# Mutating a nanobody against an archaeal elongation factor 1-beta

The target was elongation factor 1-beta from a Thermoproteota archaeon, possibly a single domain of it: MGRVLLEVVLYPESADVLDSVRSSLQSKLAEVAEIVDVSERPIAFGLSAIAVRLIVDESLGTEPVERVLGEISGLSSFNIERVTRVL

The starting nanobody, numbered sequentially rather than by an antibody scheme, was: QVQLVESGGGLVQAGGSLRLSCAASGRTAEIIAMGWFRQAPGKEREIVGAISIIQGITYYADSVRGRVTISRDYAQNTVYLQMNSLKPEDTAVYYCAASTGVGGSTNPQDDENVYWGQGTQVTVSS

Predicted starting complex, target first:
């Protein structure tokens, strides 16, 4: 019964929706994953992305997370940067 | 190592529209974000808006929100500022800025990772 750590970066459409995207991702991701942490990743000129670390069941893969993230309003894109087995 | 040239400024009547361009040259692959700033006579330079180059995340100041749009040309060298419903208060010199470093603030005048253009005058008549 394996678990994996997903490191995901989320890119909101604008700085104006960053807080609403953060709130939406936390509530929706909690339905399909254990949220380890959520942080802000600065870019420049006050622009930021959102970094999250999630634990999911290895047998379910990344698909449930990708589906949930695709439903978030105000999210421009996301990238799963790393998948690591948790022992 | 980055040069920026603004164009598209001029005189426009209140309620009108104007499109500014900023052409970047030099080490443009190192640019992570570009922004538009403005400075009216007797006032401090203020951010108008910004865009992250790869991700397309945008920011707009409250004073222009809903009236401006920043876009980028995926040829990697040009960013635009479309300004609509212009007001006399928008009269200023508009500067393009580019950042090659992470963590720049909305007030980056002394940031050594930020490059500035020469500015283009926008004048909005009442």
């Amino acid at each position: 019964m394996g678990r994996v750590l997903l490191e995901v970066v989320l890119y909101p459409e604008s700085a104006d929706v960053l807080d609403s995207v953060r709130s939406s991702l936390q509530s929706k991701l909690a339905e399909v994953a254990e949220i380890v942490d959520v942080s802000e990743r600065p870019i420049a000129f006050g622009l930021s992305a959102i970094a999250v670390r999630l634990i999911v069941d290895e047998s379910l893969g990344t698909e449930p997370v990708e589906r949930v993230l695709g439903e978030i309003s105000g999210l421009s894109s996301f990238n799963i940067e790393r998948v690591t087995r948790v022992l | 190592q980055v040069q920026l040239v603004e164009s598209g400024g001029g005189l426009v009547q209140a309620g009108g529209s104007l499109r500014l361009s900023c052409a970047a040259s030099g080490r443009t692959a190192e640019i992570i974000a570009m922004g538009w700033f403005r400075q009216a006579p007797g006032k401090e330079r203020e951010i108008v808006g910004a865009i992250s180059i790869i991700q397309g995340i945008t920011y707009y100041a409250d004073s222009v929100r809903g009236r401006v749009t920043i876009s980028r040309d995926y040829a990697q060298n040009t960013v635009y500022l479309q300004m609509n419903s212009l007001k006399p208060e928008d009269t200023a010199v508009y500067y393009c800025a580019a950042s090659t470093g992470v963590g720049g603030s909305t007030n980056p005048q002394d940031d050594e990772n930020v490059y500035w253009g020469q500015g283009t005058q926008v004048t909005v008549s009442s």

Nothing was tested at the bench, and all structures and effects on binding described here are a model's predictions.

1. The first step changed G to D at position 101 and G to L at position 104, both in CDR3, and was predicted to weaken binding. The glycines had only grazed the target, G101 at I43 and A44, and G104 at G46. L104 reached the target's P42, but the nanobody shifted, and its I32, A50 and I57 lost their hold on target residues I43, L47 and P12, respectively. The new nonpolar contact apparently did not repay that displacement. The starting design remained the reference, the best design so far and the basis for the next step.

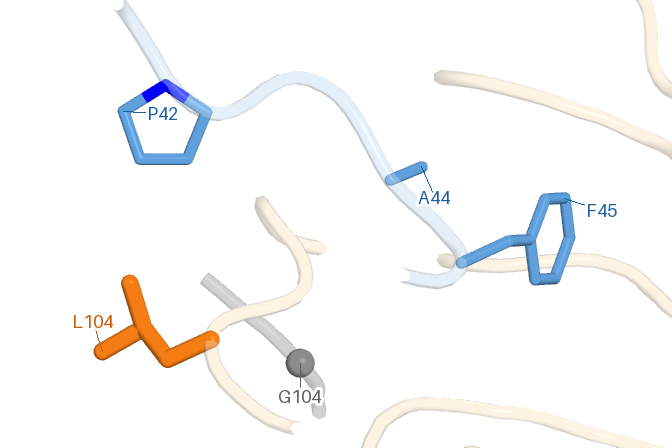
G to L at position 104 is shown near target P42, A44 and F45, with the old side chain gray, the new one orange and target residues blue. In every panel, a dashed line is a polar contact in that particular model; the description keeps to bonds found in a majority of the models.

2. Mutating I to F at position 32, Q to I at position 55 and G to Y at position 104 gave a variant that ranked worse. In the reference, I32 of CDR1 lay against the target's I43 and A44, and Q55 of CDR2 against its Y11. The variant could not be placed reliably, so its contacts were unknown. The added aromatic rings may have been hard to accommodate.

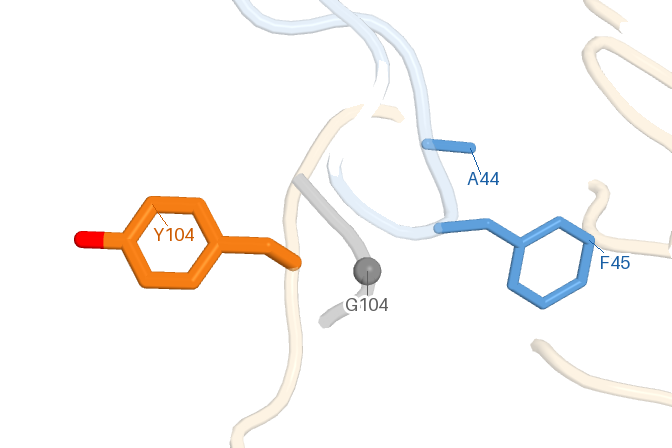
G to Y at position 104 appears with target A44 and F45, the variant overlaid on the reference pose.

3. Next came G to V at position 35, A to F at position 50 and A to Y at position 97, which together were predicted to diminish binding greatly. All three original residues bordered the target's F45: A50 and A97 pressed against it, and G35 touched it lightly. No dependable binding arrangement emerged. Small side chains leave room for a partner's ring, and the larger ones plausibly filled the space that F45 needed.

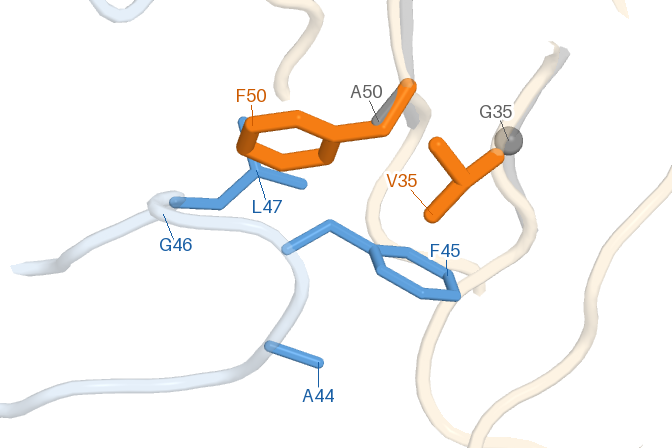
A to F at position 50 and G to V at position 35 are superimposed on the reference pose beside target A44, F45, G46 and L47.

4. The combination of S to M at position 52, Y to M at position 59 and S to I at position 99 came out far behind in the prediction. S52 had rested on the target's I43, Y59 on its A15 and S99 on its F45. The model found no convincing fit for the variant. Replacing serine with a nonpolar residue can suit a hydrophobic surface, but here the extra volume may have mattered more.

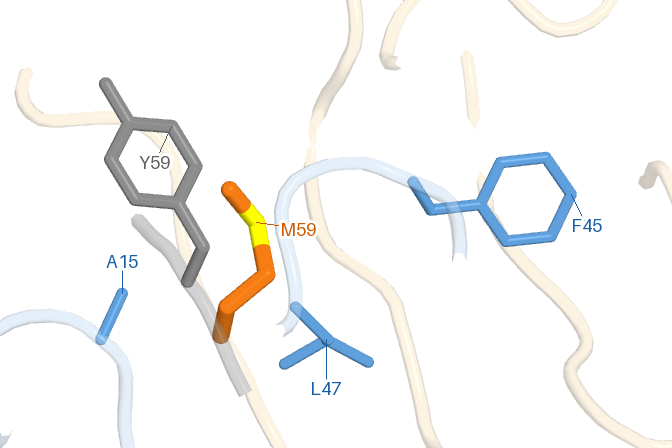
Y to M at position 59 is drawn with target A15, F45 and L47.

5. With G to R at position 35 and T to D at position 58, the design ranked far worse. T58 had formed main-chain hydrogen bonds with the main chain of target E13 and A15, whereas the variant's position was uncertain. Arginine would bring a long, charged group to the space beside F45, and aspartate would put negative charge near the target's acidic E13 and D16. Either could have been responsible.

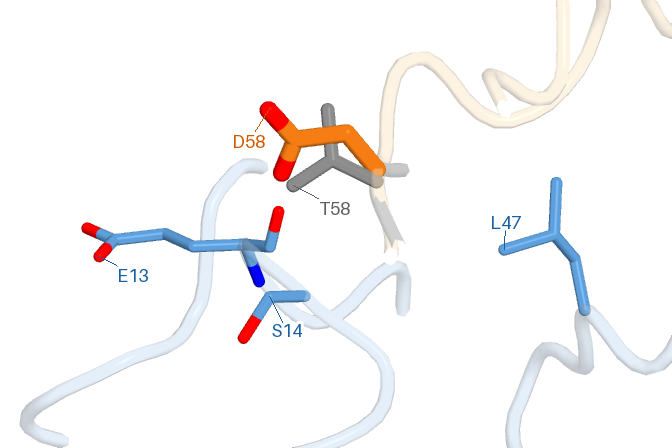
T to D at position 58 is shown near target E13, S14 and L47, with the variant laid over the reference pose.

6. Changing M to V at position 34, S to W at position 99 and T to Y at position 106 was predicted to impair binding severely. S99 had been in direct contact with the target's F45, while M34 and T106 only skirted it. The resulting complex was too uncertain to interpret. As in step 4, enlarging position 99 accompanied a large loss, which suggested limited room there without proving it.

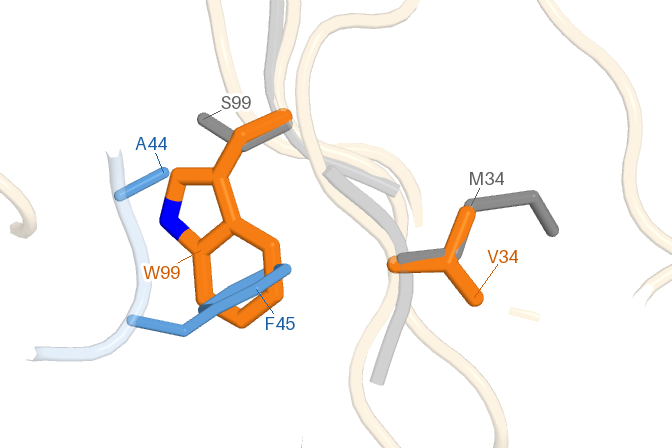
S to W at position 99 and M to V at position 34 are overlaid on the reference pose next to target A44 and F45.

7. The pair G to Y at position 104 and V to W at position 114 ranked worse. V114, in CDR3, had been another neighbor of the target's F45, and the variant had no well-defined placement. Tryptophan may have crowded that ring. Alternatively, the loop may have needed the flexibility of G104, since every variant lacking it had fallen behind.

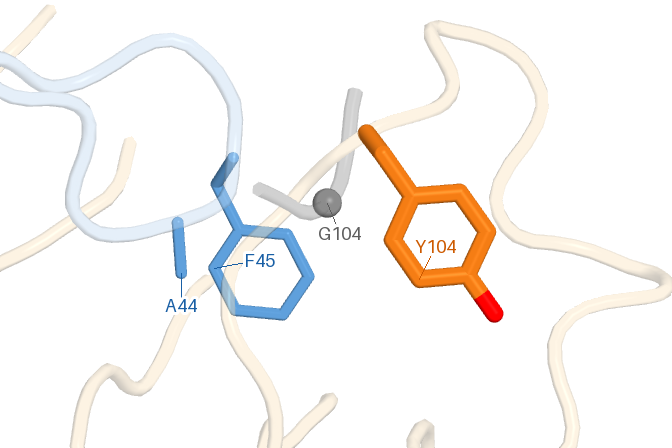
Target A44 and F45 are drawn with G to Y at position 104, the variant superimposed on the reference pose.

8. This step introduced Q to G at position 55, G to D at position 103 and P to M at position 108, and was predicted to boost binding greatly. Q55 had leaned on the target's Y11; G55 instead made a hydrogen bond from its backbone to target S76. The nanobody's I54 now met Y11, and its I57 exchanged target L47 for A49. In CDR3, D103 kept the main-chain hydrogen bond to target I43, and M108 took over the proline's contact with F45. Removing the glutamine side chain may have let CDR2 settle closer, although no mutation was tested alone. All three were carried forward in the new reference.

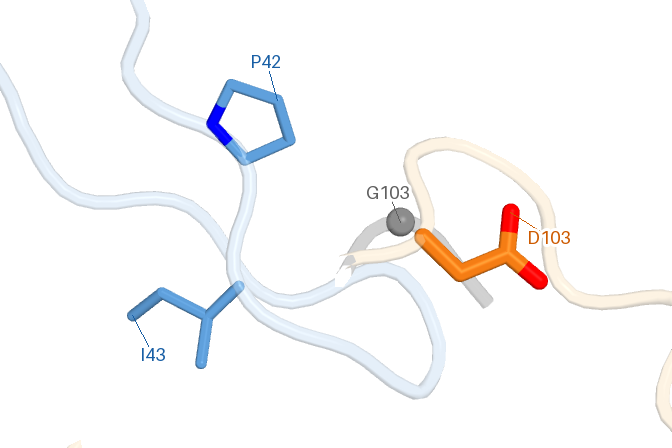
G to D at position 103 is shown beside target P42 and I43.

9. Substituting I to D at position 51 and S to G at position 52 was predicted to weaken binding sharply. I51 had only brushed the target's L47, while S52 sat against its I43. The variant could not be docked with any certainty. Position 51 usually faces a nanobody's core, so a charge there may have unsettled CDR2, and glycine may have loosened the loop further.

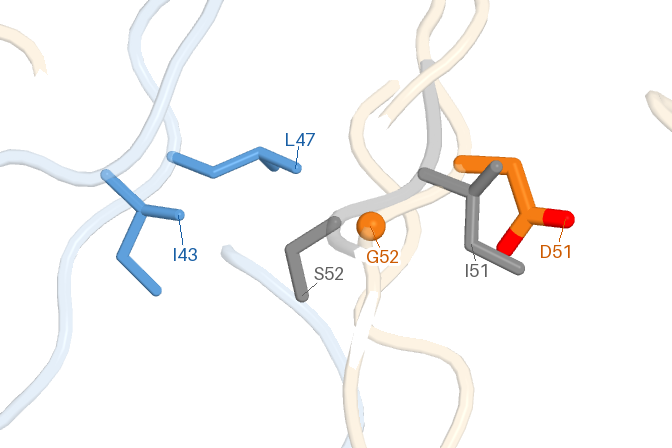
S to G at position 52 and I to D at position 51 appear with target I43 and L47.

10. Three CDR2 mutations, I to F at position 51, I to K at position 54 and G to S at position 55, left the design far behind in the prediction. No trustworthy complex was obtained. In the reference, I54 offered a nonpolar surface to the target's Y11, and G55 bonded to its S76. Lysine may have been a poor partner for the ring, or serine may have disfavored a backbone shape open to glycine.

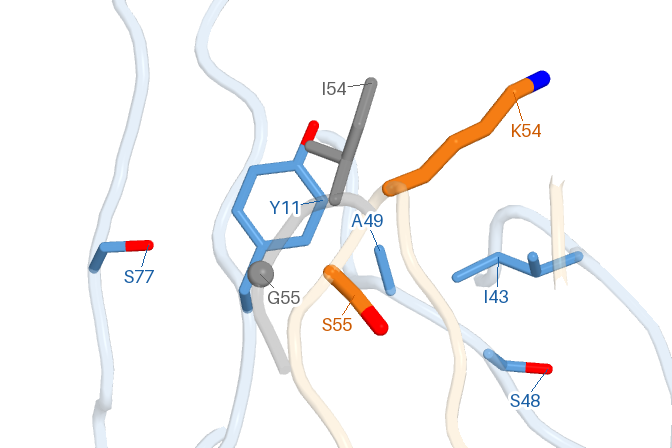
G to S at position 55 and I to K at position 54 are overlaid on the reference pose with target Y11, I43, S48, A49 and S77.

11. A variant with G to L at position 35, G to A at position 55 and V to F at position 114 ranked far worse. Its orientation on the target was unresolved. It enlarged residues bordering the target's F45 and replaced the glycine that bonded to target S76, so crowding and a strained CDR2 were both possible causes.

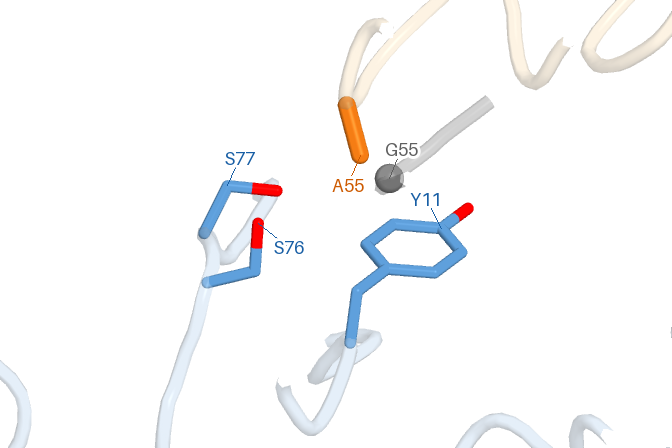
G to A at position 55 is drawn near target Y11, S76 and S77.

12. Mutating I to R at position 54 and I to W at position 57 was predicted to diminish binding substantially. R54 made no lasting contact with the target. I57 had lain among target Y11, P12, S14 and A49, whereas W57 kept Y11 and turned to I43 and A44. The whole nanobody moved: T58 bonded to the target's S76 and Y59 reached its S14 and L47, but I32 lost I43 and A44, and A33 lost F45. Tryptophan was probably too large for the isoleucine's niche, and the new contacts did not compensate.

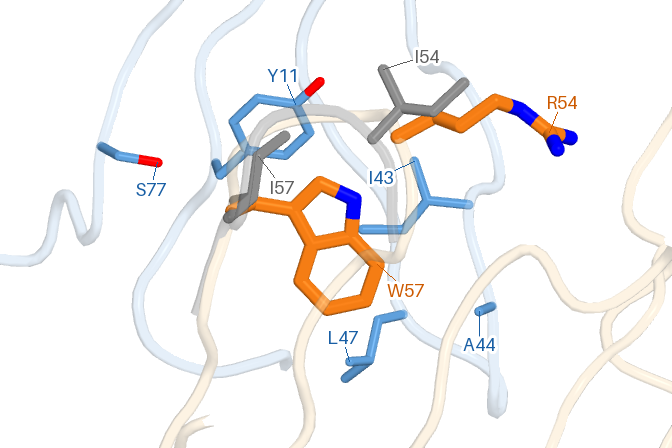
I to W at position 57 and I to R at position 54 are shown with target Y11, I43, A44, L47 and S77, the old binder laid onto the new pose.

13. The mutations T to K at position 58 and Y to R at position 59 were predicted to improve binding. K58 preserved the main-chain hydrogen bonds to target E13 and A15. R59 retained the tyrosine's contact with A15, reached G46 and donated a hydrogen bond to the backbone of F45. Elsewhere, the nanobody's I57 regained target L47, and its I32 lost A44. Arginine's long reach and polar tip offered one explanation, and positive charge near the target's E13 and D16 offered another. Both mutations were kept, and this design became the reference.

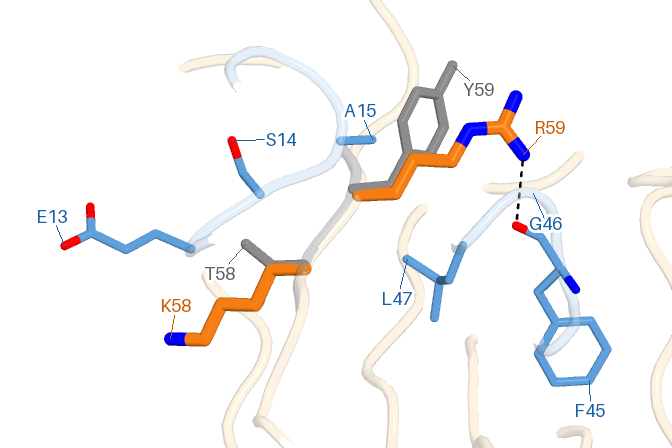
T to K at position 58 and Y to R at position 59 are drawn among target E13, S14, A15, F45, G46 and L47.

14. Introducing I to R at position 32 and S to D at position 52 made the design rank far worse. R32 only glanced off the target's I43, which I32 had contacted firmly, while D52 stayed against I43 as the serine had. These modest changes did not account for so large a drop. One possibility was the cost of shielding aspartate's charge from water beside a nonpolar side chain.

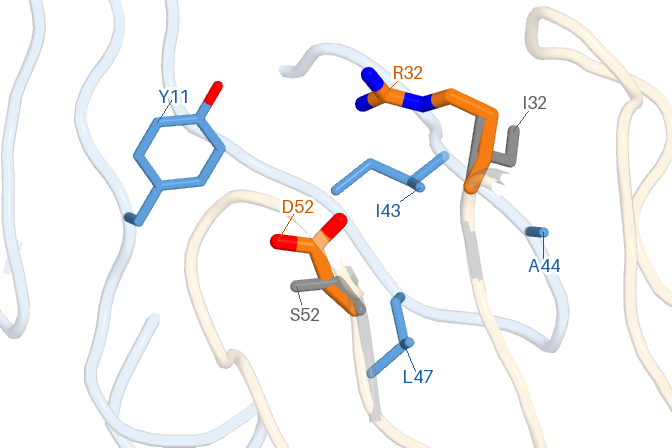
S to D at position 52 and I to R at position 32 appear near target Y11, I43, A44 and L47.

15. Two reversions, G to Q at position 55 and K to T at position 58, were combined with V to G at position 102, and the result was predicted to impair binding heavily. Q55 returned to the target's Y11 in place of the bond to S76, while I54 lost Y11 and I57 lost A49. This undid much of the rearrangement in step 8, supporting a role for G55. T58 kept the main-chain bonds. However, G102 also gave up the valine's contact with target P42, so the loss could not be assigned to one position.

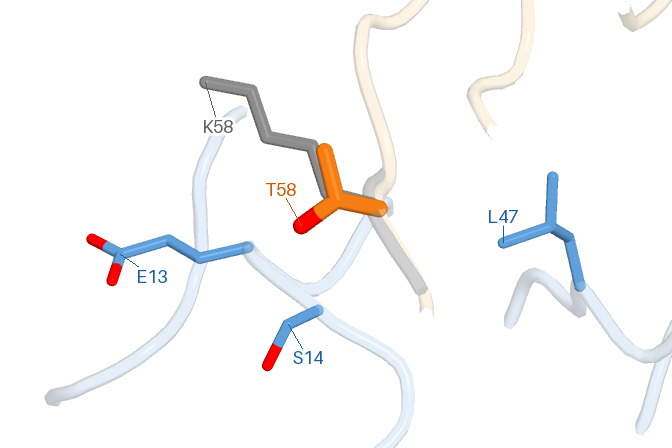
K to T at position 58 is shown with target E13, S14 and L47.

16. The design carrying I to L at position 57 and G to V at position 101 came out behind in the prediction. L57 kept target P12, S14 and L47 and added S48, but no longer reached Y11 or A49. V101, like the glycine, only grazed target I43 and A44. The nanobody's R59 also lost A15, although its I32 recovered A44. Leucine and isoleucine are the same size but branch differently, which suggested that shape mattered at position 57.

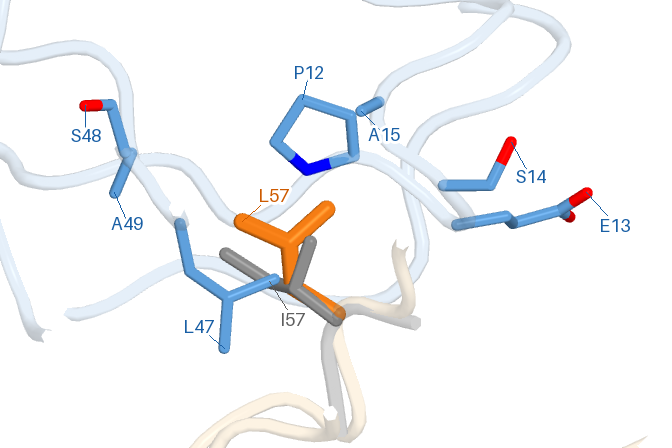
I to L at position 57 is drawn amid target P12, E13, S14, A15, L47, S48 and A49.

17. With I to E at position 32 and A to V at position 97, predicted binding was essentially unchanged. E32 made only faint contact with the target's I43, and V97 met its F45 as the alanine had. Unless the effects canceled, the I32 contact was dispensable, and position 97 had room for a modest enlargement. By inference, the drop in step 14 owed more to D52, or to arginine specifically, than to losing I32. The reference was retained.

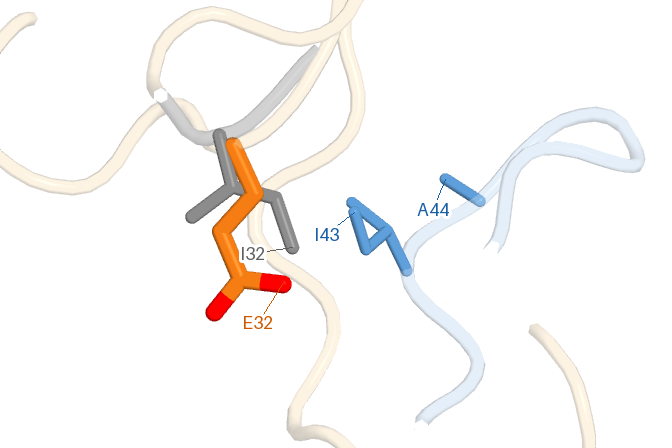
I to E at position 32 appears beside target I43 and A44.

18. Combining A to H at position 50, G to A at position 55 and I to V at position 57 was predicted to weaken binding markedly. The model gave no reliable arrangement. Histidine put a ring where A50 had fitted against the target's F45 and L47, recalling the phenylalanine of step 3. The variant also lacked G55 and shortened I57, so the cause remained open.

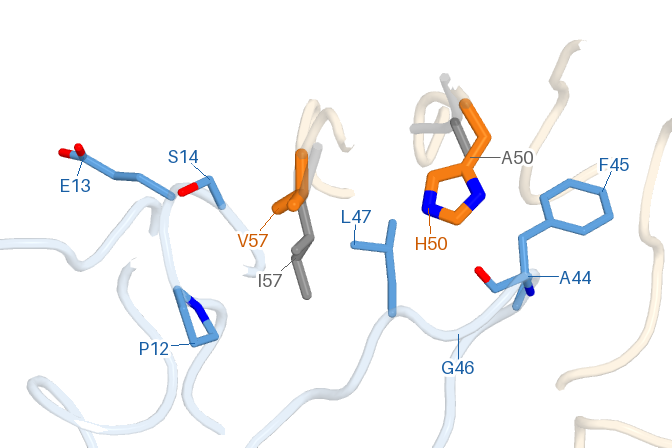
I to V at position 57 and A to H at position 50 are shown with target P12, E13, S14, A44, F45, G46 and L47.

19. The mutations I to N at position 54 and I to V at position 57 ranked worse. N54 still lay against the target's Y11, and V57 kept Y11, P12, S14 and L47 but fell short of A49. The nanobody's I32 regained target A44. Both mutations reduced nonpolar surface, which may explain the decline. Because V57 was compatible with a defined complex here, the larger loss in step 18 probably involved H50 or A55.

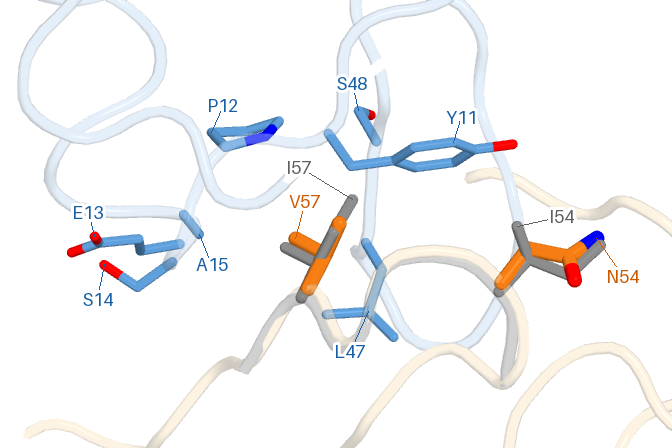
I to V at position 57 and I to N at position 54 are drawn with target Y11, P12, E13, S14, A15, L47 and S48.

The best design overall was the one from step 13. It carried G55, K58, R59, D103 and M108, ranked far better than the start and had a confidently modeled interface.

Its sequence was: QVQLVESGGGLVQAGGSLRLSCAASGRTAEIIAMGWFRQAPGKEREIVGAISIIGGIKRYADSVRGRVTISRDYAQNTVYLQMNSLKPEDTAVYYCAASTGVDGSTNMQDDENVYWGQGTQVTVSS

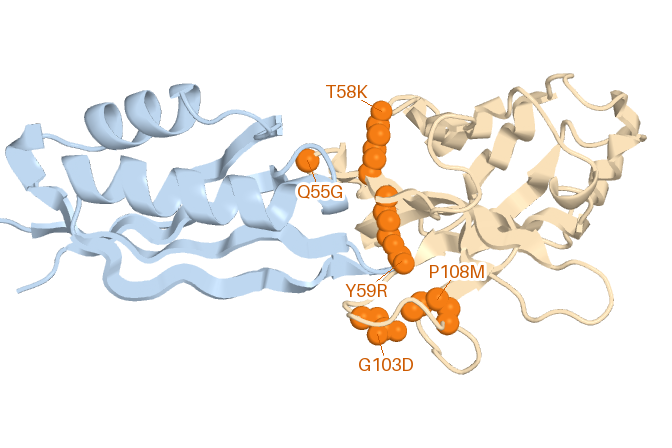
The whole final complex shows the target in pale blue and the nanobody in pale orange, with side chains that differ from the start as orange spheres.

Taken together, the predictions favored a nanobody that left a pocket for the target's F45, lined by A33, F37, A50, A97, S99, M108 and V114. Valine appeared acceptable at position 97, but every variant with a larger residue at 35, 50, 99 or 114 fell behind. Along the neighboring stretch of the target, they favored a small, uncharged S52 against I43, a nonpolar V102 against P42 and a main-chain bond from position 103 to I43, with glycine retained at 101 and 104.

In CDR2, the preferred arrangement placed isoleucine at 54 against the target's Y11, glycine at 55 for the backbone bond to S76, and isoleucine at 57 among Y11, P12, S14, L47 and A49. The basic pair K58 and R59 suited the region around target E13, A15 and the F45 backbone, while the framework's R65 formed a salt bridge with target D16. The predictions disfavored bulk around F45, replacement of G55, reshaping of I57 and charges at 51, 52 or 54. Since mutations were always made in groups, each preference for an individual position remained an inference.